# Fitting an antibody to ribosomal protein L30e

The surface this antibody covered on archaeal 50S ribosomal protein L30e centred on a loop carrying a lysine, a proline and a phenylalanine in a row. Around it lay a strand with hydrophobic side chains and helices offering a tyrosine and several charged residues. Every structure and outcome here came from computation, and none from a laboratory measurement.

Target sequence: MVDVGRVLKTTLRDGKVVIGLKKVRNAINEGSAKMVVIARNCPQREKLQKAISDKGVSCYEYPGTGVDLGYICGKPFSISTFAVIDAGGTDILKLAKKKII

Starting antibody Fv: VH: QVQLVQSGAEVKKPGSSVKVSCKASGYTFSDYALHWVRQAPGQGLEWIGVIDPEFDMAAYNQKFKGRATITADKSTSTAYMELSSLRSEDTAVYYCAREGESAGDAPFLLGVWGQGTLVTVSS VL: QIQLTQSPSSLSASVGDRVTITCSASSSVEYVYWYQQKPGKAPKAWIYKTSNLLSGVPSRFSGSGSGTDYTLTISSLQPEDFATYYCQQFADGQLTFGGGTKVEIK

Predicted complex (target, then binder):
């Protein structure tokens, strides 16, 4: 069973990520994004999801708000979206839409 | 040894601004968030905000949003807090504090503190 | 924002006394942190995640609680324990402190 909060927090600690809509879009366009995590209230959510889908990038839709996502990642600021560049040995890629643990 | 060394005391007029610095040493600056907290004379602790230097992202106590600006310079391992439109009730000791503790997972713990900077606002 | 109310705001006690300080949150929090502050000095982190003592904190200190109600206890007060103690929480992007409890010599 995958603890989503622990996986997210550990990925930010041990992996490599970029945070925020602009940086996430750049990572998708560059081909460096392995996966994108999106909070429920992410600005321009539909456009971002289309870009993810068009580039074939994996996506995890976090059920909470950006404030909730920031908190569970151990951050004091809101996180609307972040892209995983390097998973750092975590199981974050298992959160992809086809597998729910 | 982890150290946070703050800039010296300041005396300011109402309506002006102050910028306090906090120079960090003994650890990788970008690995830890850095908070600002103040304490008016004889009063308790009041959180101002935080910066995460890795992501260059700040969050603020809602009370200070619009007046406080927290920044960091990774090249000098120094954080700054600027408070504008000063009033006499802003007279306080201002602390910077590094988040976390050396041995464990303690998010939002203010684990290491600077020596404090007295800011006096008087006419 | 979650408010933390500490009780009592001050107390007088003798060396050897058992001291209990409470921290009540206006809504449920996951845990609290505690800080010790002596006059003219910066606060020191003292207890993290409700019950875990920081390195160098004497074993006569303990923390407990859950939900809205948390305590810091000193089992046998020592002269170096006279200080002000603050609780702290973080929720909804806001970090707040309790008002403090000053422990004084009787």
């Amino acid at each position: 069973m995958v603890d989503v909060g622990r996986v997210l927090k550990t990925t930010l600690r041990d992996g490599k990520v970029v945070i925020g809509l602009k940086k996430v879009r750049n990572a998708i366009n560059e081909g460096s994004a392995k996966m994108v995590v999106i909070a429920r209230n992410c600005p321009q959510r539909e456009k971002l999801q289309k870009a993810i889908s068009d580039k074939g990038v994996s996506c995890y839709e976090y059920p909470g708000t950006g404030v909730d996502l920031g908190y569970i990642c151990g951050k004091p600021f809101s996180i609307s979206t972040f892209a995983v560049i390097d998973a750092g040995g975590t199981d974050i890629l298992k959160l992809a839409k086809k597998k729910i643990i | 040894q982890v150290q946070l060394v703050q800039s010296g005391a300041e005396v300011k007029k109402p309506g002006s601004s102050v910028k306090v610095s906090c120079k960090a040493s003994g650890y990788t600056f970008s690995d830890y968030a850095l908070h600002w907290v103040r304490q008016a004379p004889g009063q308790g602790l009041e959180w101002i905000g935080v910066i995460d230097p890795e992501f260059d992202m700040a969050a603020y106590n809602q009370k200070f949003k619009g007046r406080a600006t927290i920044t960091a310079d990774k090249s000098t391992s120094t954080a700054y807090m600027e408070l504008s439109s000063l009033r006499s009730e802003d007279t306080a000791v201002y602390y910077c504090a590094r988040e976390g503790e050396s041995a464990g997972d303690a998010p939002f713990l203010l684990g290491v503190w600077g020596q404090g900077t007295l800011v006096t606002v008087s006419s | 924002q979650i408010q933390l109310t500490q009780s009592p705001s001050s107390l007088s006690a003798s060396v050897g006394d058992r001291v209990t300080i409470t921290c009540s949150a206006s809504s449920s929090v996951e845990y609290v942190y505690w800080y010790q502050q002596k006059p003219g000095k910066a606060p020191k982190a003292w207890i993290y995640k409700t019950s875990n003592l920081l390195s160098g904190v004497p074993s006569r200190f303990s923390g407990s609680g859950s939900g809205t109600d948390y305590t810091l206890t000193i089992s046998s007060l020592q002269p170096e324990d006279f200080a002000t103690y603050y609780c702290q929480q973080f929720a909804d992007g806001q970090l707040t402190f309790g008002g403090g409890t000053k422990v004084e010599i009787k």

HC and LC mark the antibody's heavy and light chains, each numbered sequentially; residues without a chain label belong to the target. Each trial made one or two swaps in the best design so far, initially the starting antibody.

## CDR-H2 and the hydrophobic patch

With HC A59->F, the predicted association with the target deteriorated sharply. The alanine had rested against F77, and the variant could not be placed reliably on the target. A spot that accommodated a methyl group may have had no room for a ring.

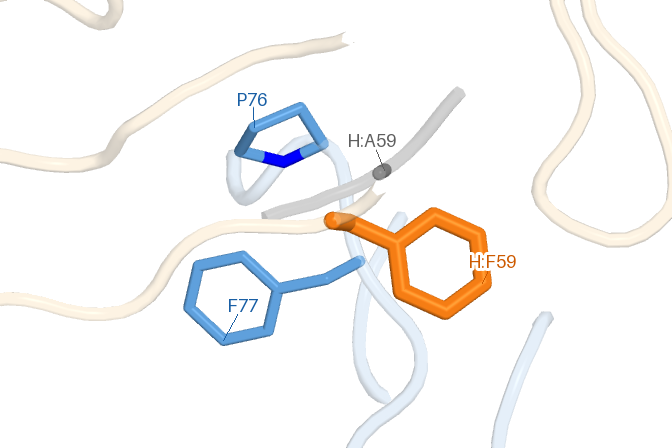
HC A59->F near target P76 and F77, with the old side chain gray, the new one orange and target residues blue. Throughout, dashed lines are the polar contacts of just the one model drawn; the text counts only contacts that most of the models share.

Per the model, binding after HC F55->Q fell steeply. The phenylalanine had covered V17, I19 and F77, and without it no dependable pose emerged. A flexible, polar amide was probably a poor partner for those greasy side chains.

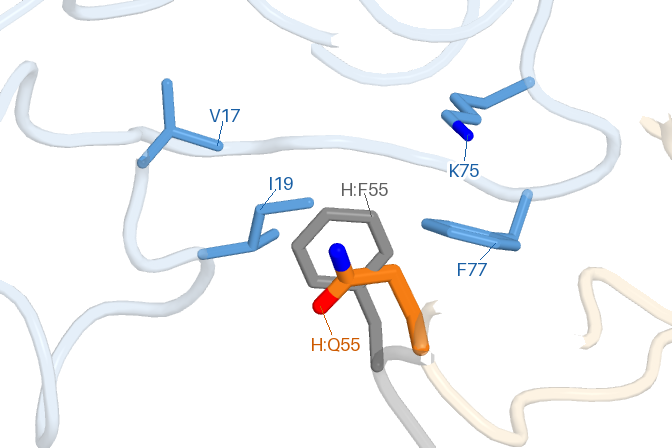
HC F55->Q beside target V17, I19, K75 and F77.

## The light chain around Y71 and P76

Carrying LC F90->V and LC D92->N, the antibody was expected to attach far less firmly. LC F90 had leaned on Y71 and P76, while LC D92 only grazed V67. The variant's placement was uncertain. Valine may have been too short to replace the ring, though the two swaps were not separated.

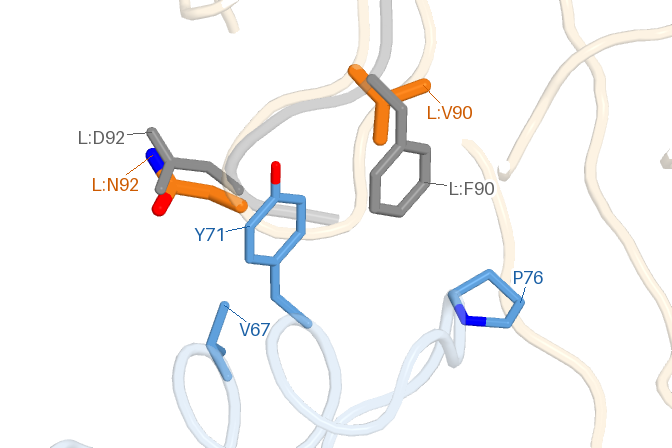
LC F90->V and LC D92->N with target V67, Y71 and P76.

When it came to LC E30->R, predicted binding got better. The glutamate's hydrogen bond to Y71 gave way to packing by arginine, whose long, flat-tipped side chain plausibly suited the aromatic ring. Elsewhere, HC P107 settled against G74, and LC K49 came close to the similarly charged K9. This variant became the best design so far.

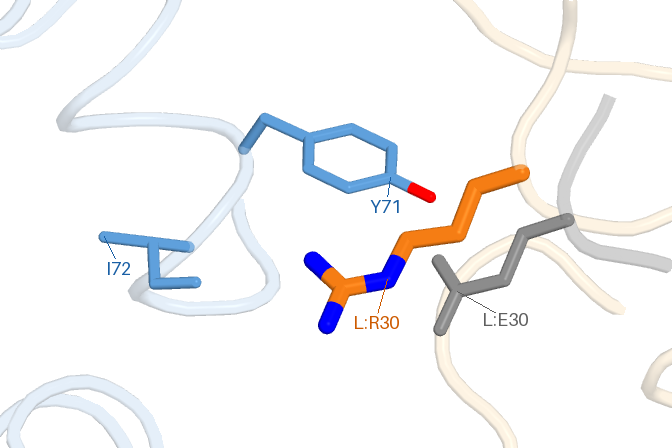
LC E30->R next to target Y71 and I72.

Against the target, the variant with HC M57->A and LC G93->I was predicted to perform far worse than the best design so far. The methionine had lain across I19 and F77, and the glycine had brushed V67 and P76. No trustworthy pose remained to show whether lost packing, added bulk or both were responsible.

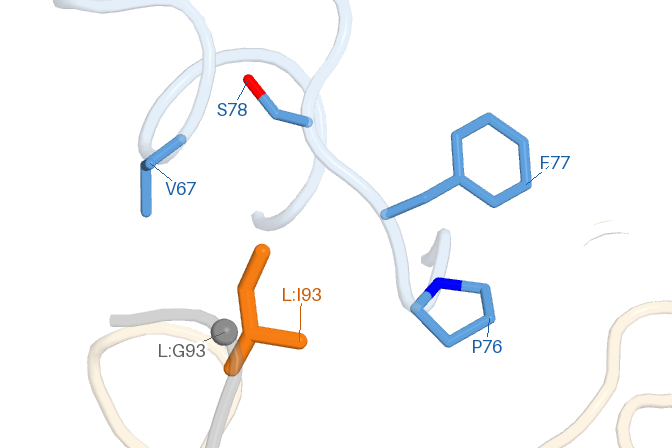
LC G93->I among target V67, P76, F77 and S78.

With LC R30->S and LC F90->S, the modelled association weakened greatly. Both original residues had pressed against Y71, and the phenylalanine against P76 too. The complex could no longer be modelled with confidence. Small, polar serines probably left that surface uncovered, although neither could be blamed alone.

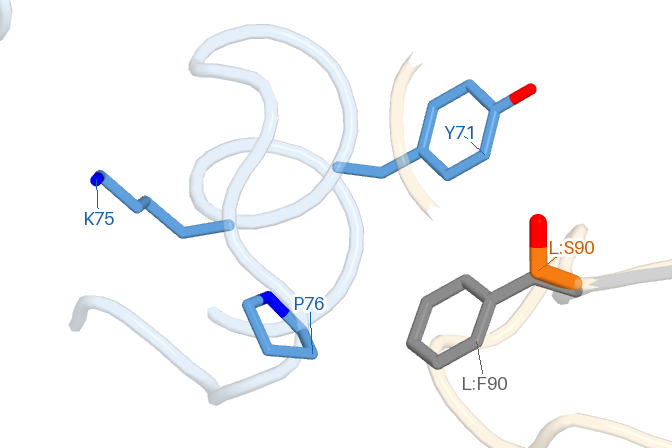
LC F90->S, laid onto the earlier design's pose, with target Y71, K75 and P76.

## CDR-H3, CDR-L3 and the target loop

After HC A106->P and LC G93->N, computed binding moved upward. Where glycine had only skimmed V67 and P76, LC N93 packed against F77 and hydrogen-bonded to S78. HC position 106 had no lasting contact before or after, but proline may have stiffened its loop, so the credit could not be divided. Both swaps were kept, despite the loss of HC A59's contact with F77 and HC D105's salt bridge to K9.

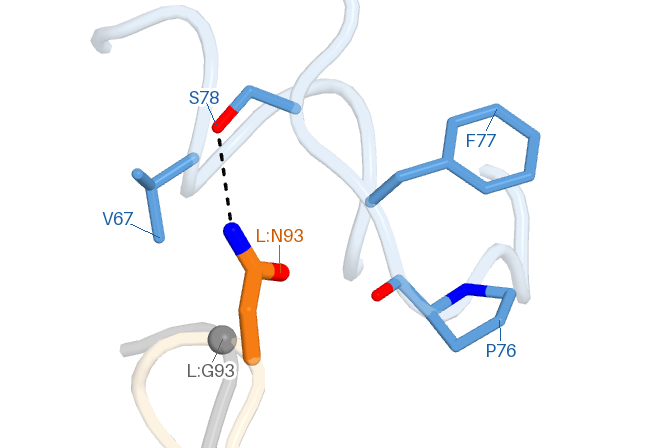
LC G93->N with target V67, P76, F77 and S78.

Carrying HC E99->L and LC A91->S, the antibody was predicted to hold on much less firmly. The glutamate's faint touch on G74 disappeared, and LC position 91 made no steady contact in either form. LC K49 also moved away from K9. These small changes did not explain so large a drop.

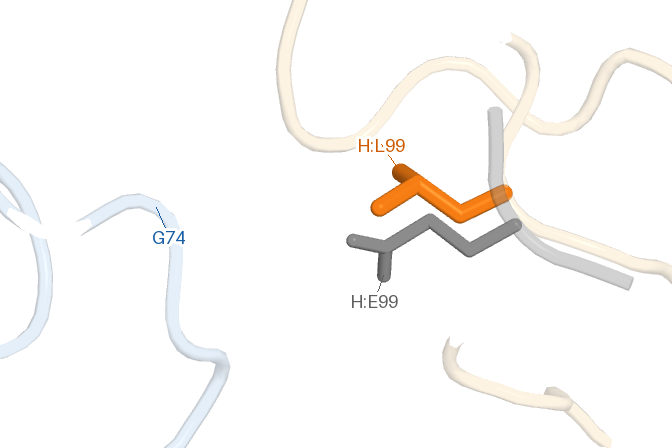
HC E99->L near target G74.

## The heavy chain along I19, L12 and R13

As for HC M57->E with HC G104->L, modelled binding got much worse. Glutamate kept the methionine's contact with F77 but lost I19. The leucine rested on R13, whereas the glycine had just reached K9. HC F55 picked up a contact with F77, and LC K49 drew back from K9, but these shifts evidently did not compensate.

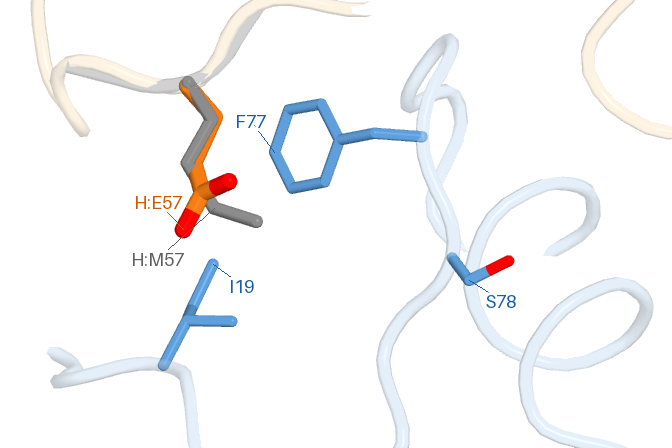
HC M57->E, from the paired swap, with target I19, F77 and S78.

The variant with HC M57->E alone also performed far worse in the prediction than the best design so far. This time no convincing pose was found. The swap was therefore damaging by itself, probably because it put a charge where methionine had covered hydrophobic I19 and F77.

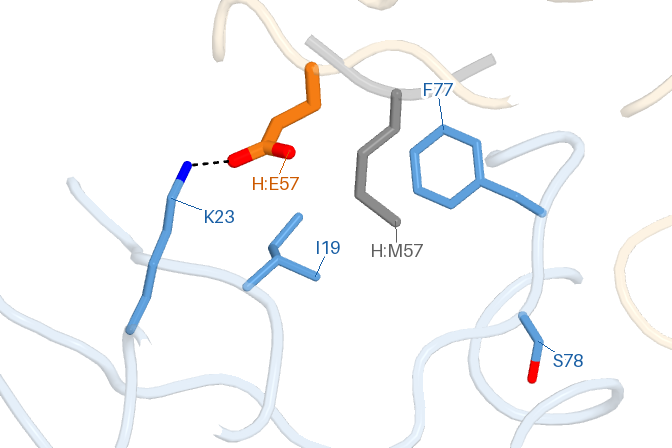
HC M57->E alone, with target I19, K23, F77 and S78.

With HC F55->Y and HC A103->P, the computed association deteriorated. Tyrosine retained the packing on V17 and I19, reached K75 and formed a hydrogen bond to the backbone of L12. Proline lost the alanine's contact with R13. That loss, or the cost of burying a hydroxyl, may have outweighed the new contacts.

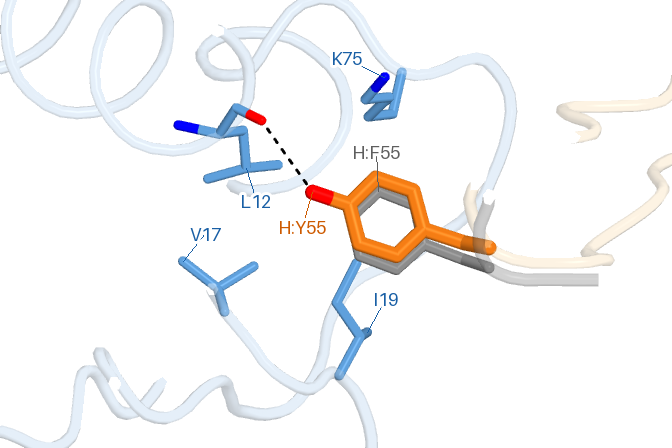
HC F55->Y beside target L12, V17, I19 and K75.

Per the model, binding rose after HC E54->K and HC A103->P. The glutamate had hardly met L12, whereas lysine hydrogen-bonded to the backbones of L12 and R13. Carbonyls near the end of a helix often welcome a positive donor, which may explain the gain. Here HC P103 preserved the packing on R13 and could also have contributed. Both swaps were carried forward.

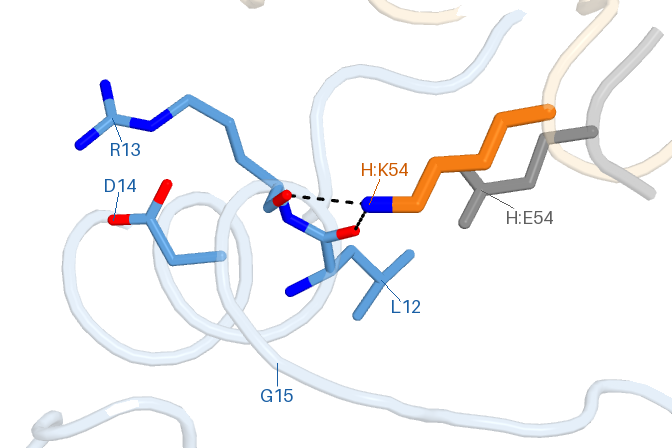
HC E54->K next to target L12, R13, D14 and G15.

## The stretch from Y71 to S78

Carrying HC F108->Y and LC N93->D, the antibody was expected to attach less firmly. Tyrosine kept the ring's contacts with Y71, G74, K75 and P76 and added a hydrogen bond to the K75 backbone. Aspartate still met F77, also packed against V67 and S78, and now directed its hydrogen bond to the S78 backbone. LC K49 was no longer near K9. The contacts did not explain the decline, though stripping water from a new hydroxyl and carboxylate may have been costly.

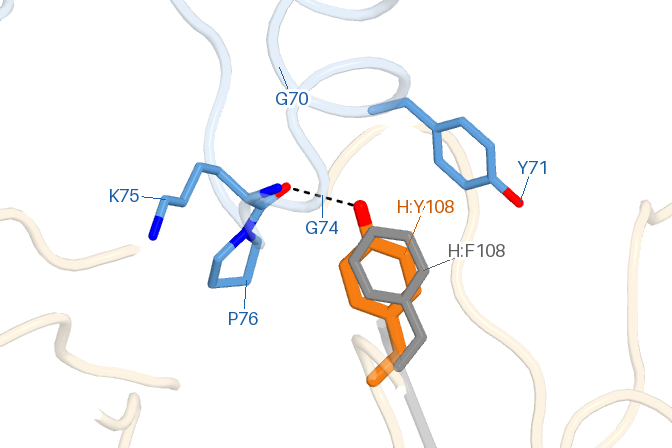
HC F108->Y with target G70, Y71, G74, K75 and P76.

## CDR positions beyond the contact surface

When it came to HC S102->D and LC A91->S, predicted binding stayed about where it was, and the pair was not kept. Neither position engaged the target steadily, before or after. The tolerance of LC S91 here suggested that HC E99->L had driven the earlier drop.

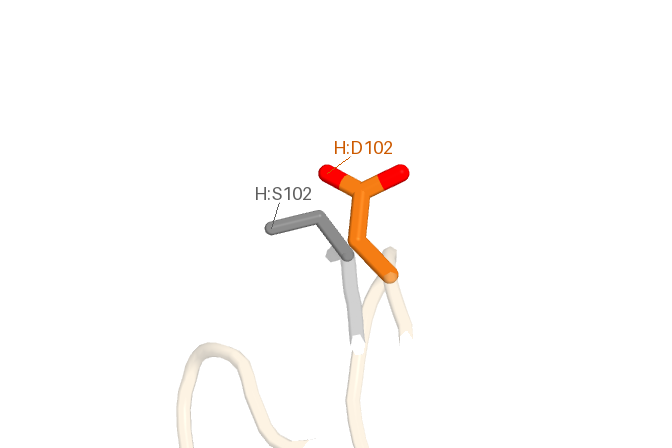
HC S102->D, with no target residue close enough to draw.

Against the target, the variant with HC L34->I and HC S102->D was computed to perform roughly on par with the best design so far, which stayed in place. Neither the old nor the new residues made lasting contact, and exchanging leucine for the similar isoleucine probably disturbed little.

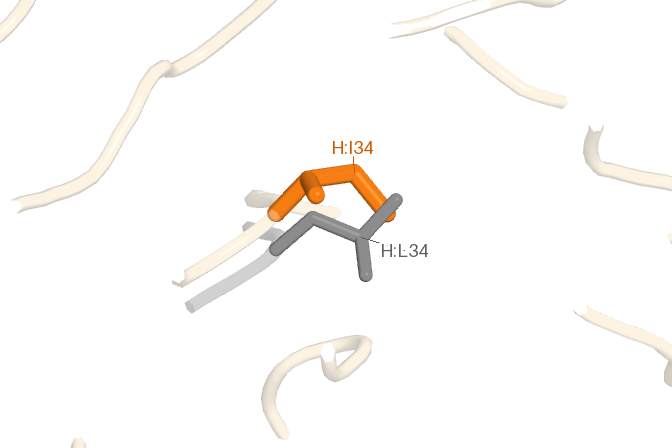
HC L34->I, with no target residue near enough to show.

## What L30e wants from a binder

The overall best design carried HC E54->K, HC A103->P, HC A106->P, LC E30->R and LC G93->N. It was predicted to bind far better than the start, with a confidently modelled interface.

Final sequence: VH: QVQLVQSGAEVKKPGSSVKVSCKASGYTFSDYALHWVRQAPGQGLEWIGVIDPKFDMAAYNQKFKGRATITADKSTSTAYMELSSLRSEDTAVYYCAREGESPGDPPFLLGVWGQGTLVTVSS VL: QIQLTQSPSSLSASVGDRVTITCSASSSVRYVYWYQQKPGKAPKAWIYKTSNLLSGVPSRFSGSGSGTDYTLTISSLQPEDFATYYCQQFADNQLTFGGGTKVEIK

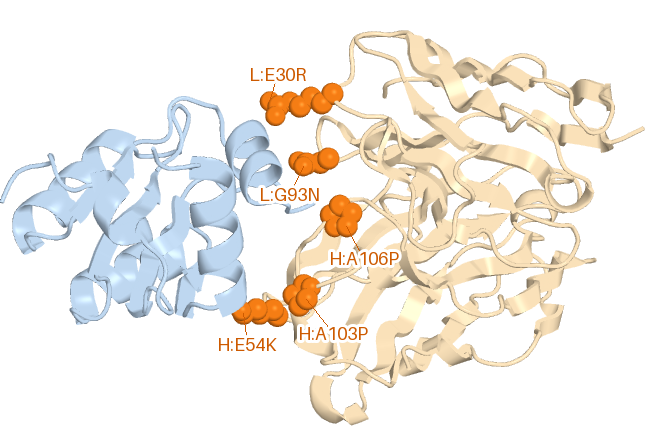
The whole final complex, with the target pale blue, the binder pale orange and side chains that differ from the start as orange spheres.

The predictions favored a hydrophobic centre. HC F55 and HC M57 covered the patch formed by L12, I19 and F77, while HC F108 and LC F90 set aromatic rings against Y71 and P76. HC V50 on P76 and the salt bridge from HC D52 to K75 appeared in both the starting and final designs, but were never varied.

Around that centre, they favored polar side chains with specific partners: arginine at LC 30 against Y71, asparagine at LC 93 for F77 and S78, and lysine at HC 54 for the backbone of L12 and R13. The latter two each arrived with a CDR-H3 proline and shared the credit with it.

The clearest things to avoid were a bulky ring at HC 59, a polar amide at HC 55 and a negative charge at HC 57. Paired swaps also argued, less directly, against shrinking LC F90, replacing HC E99 with leucine, or turning HC F55 or HC F108 into tyrosine. Extra hydrogen bonds alone did not guarantee better predicted binding.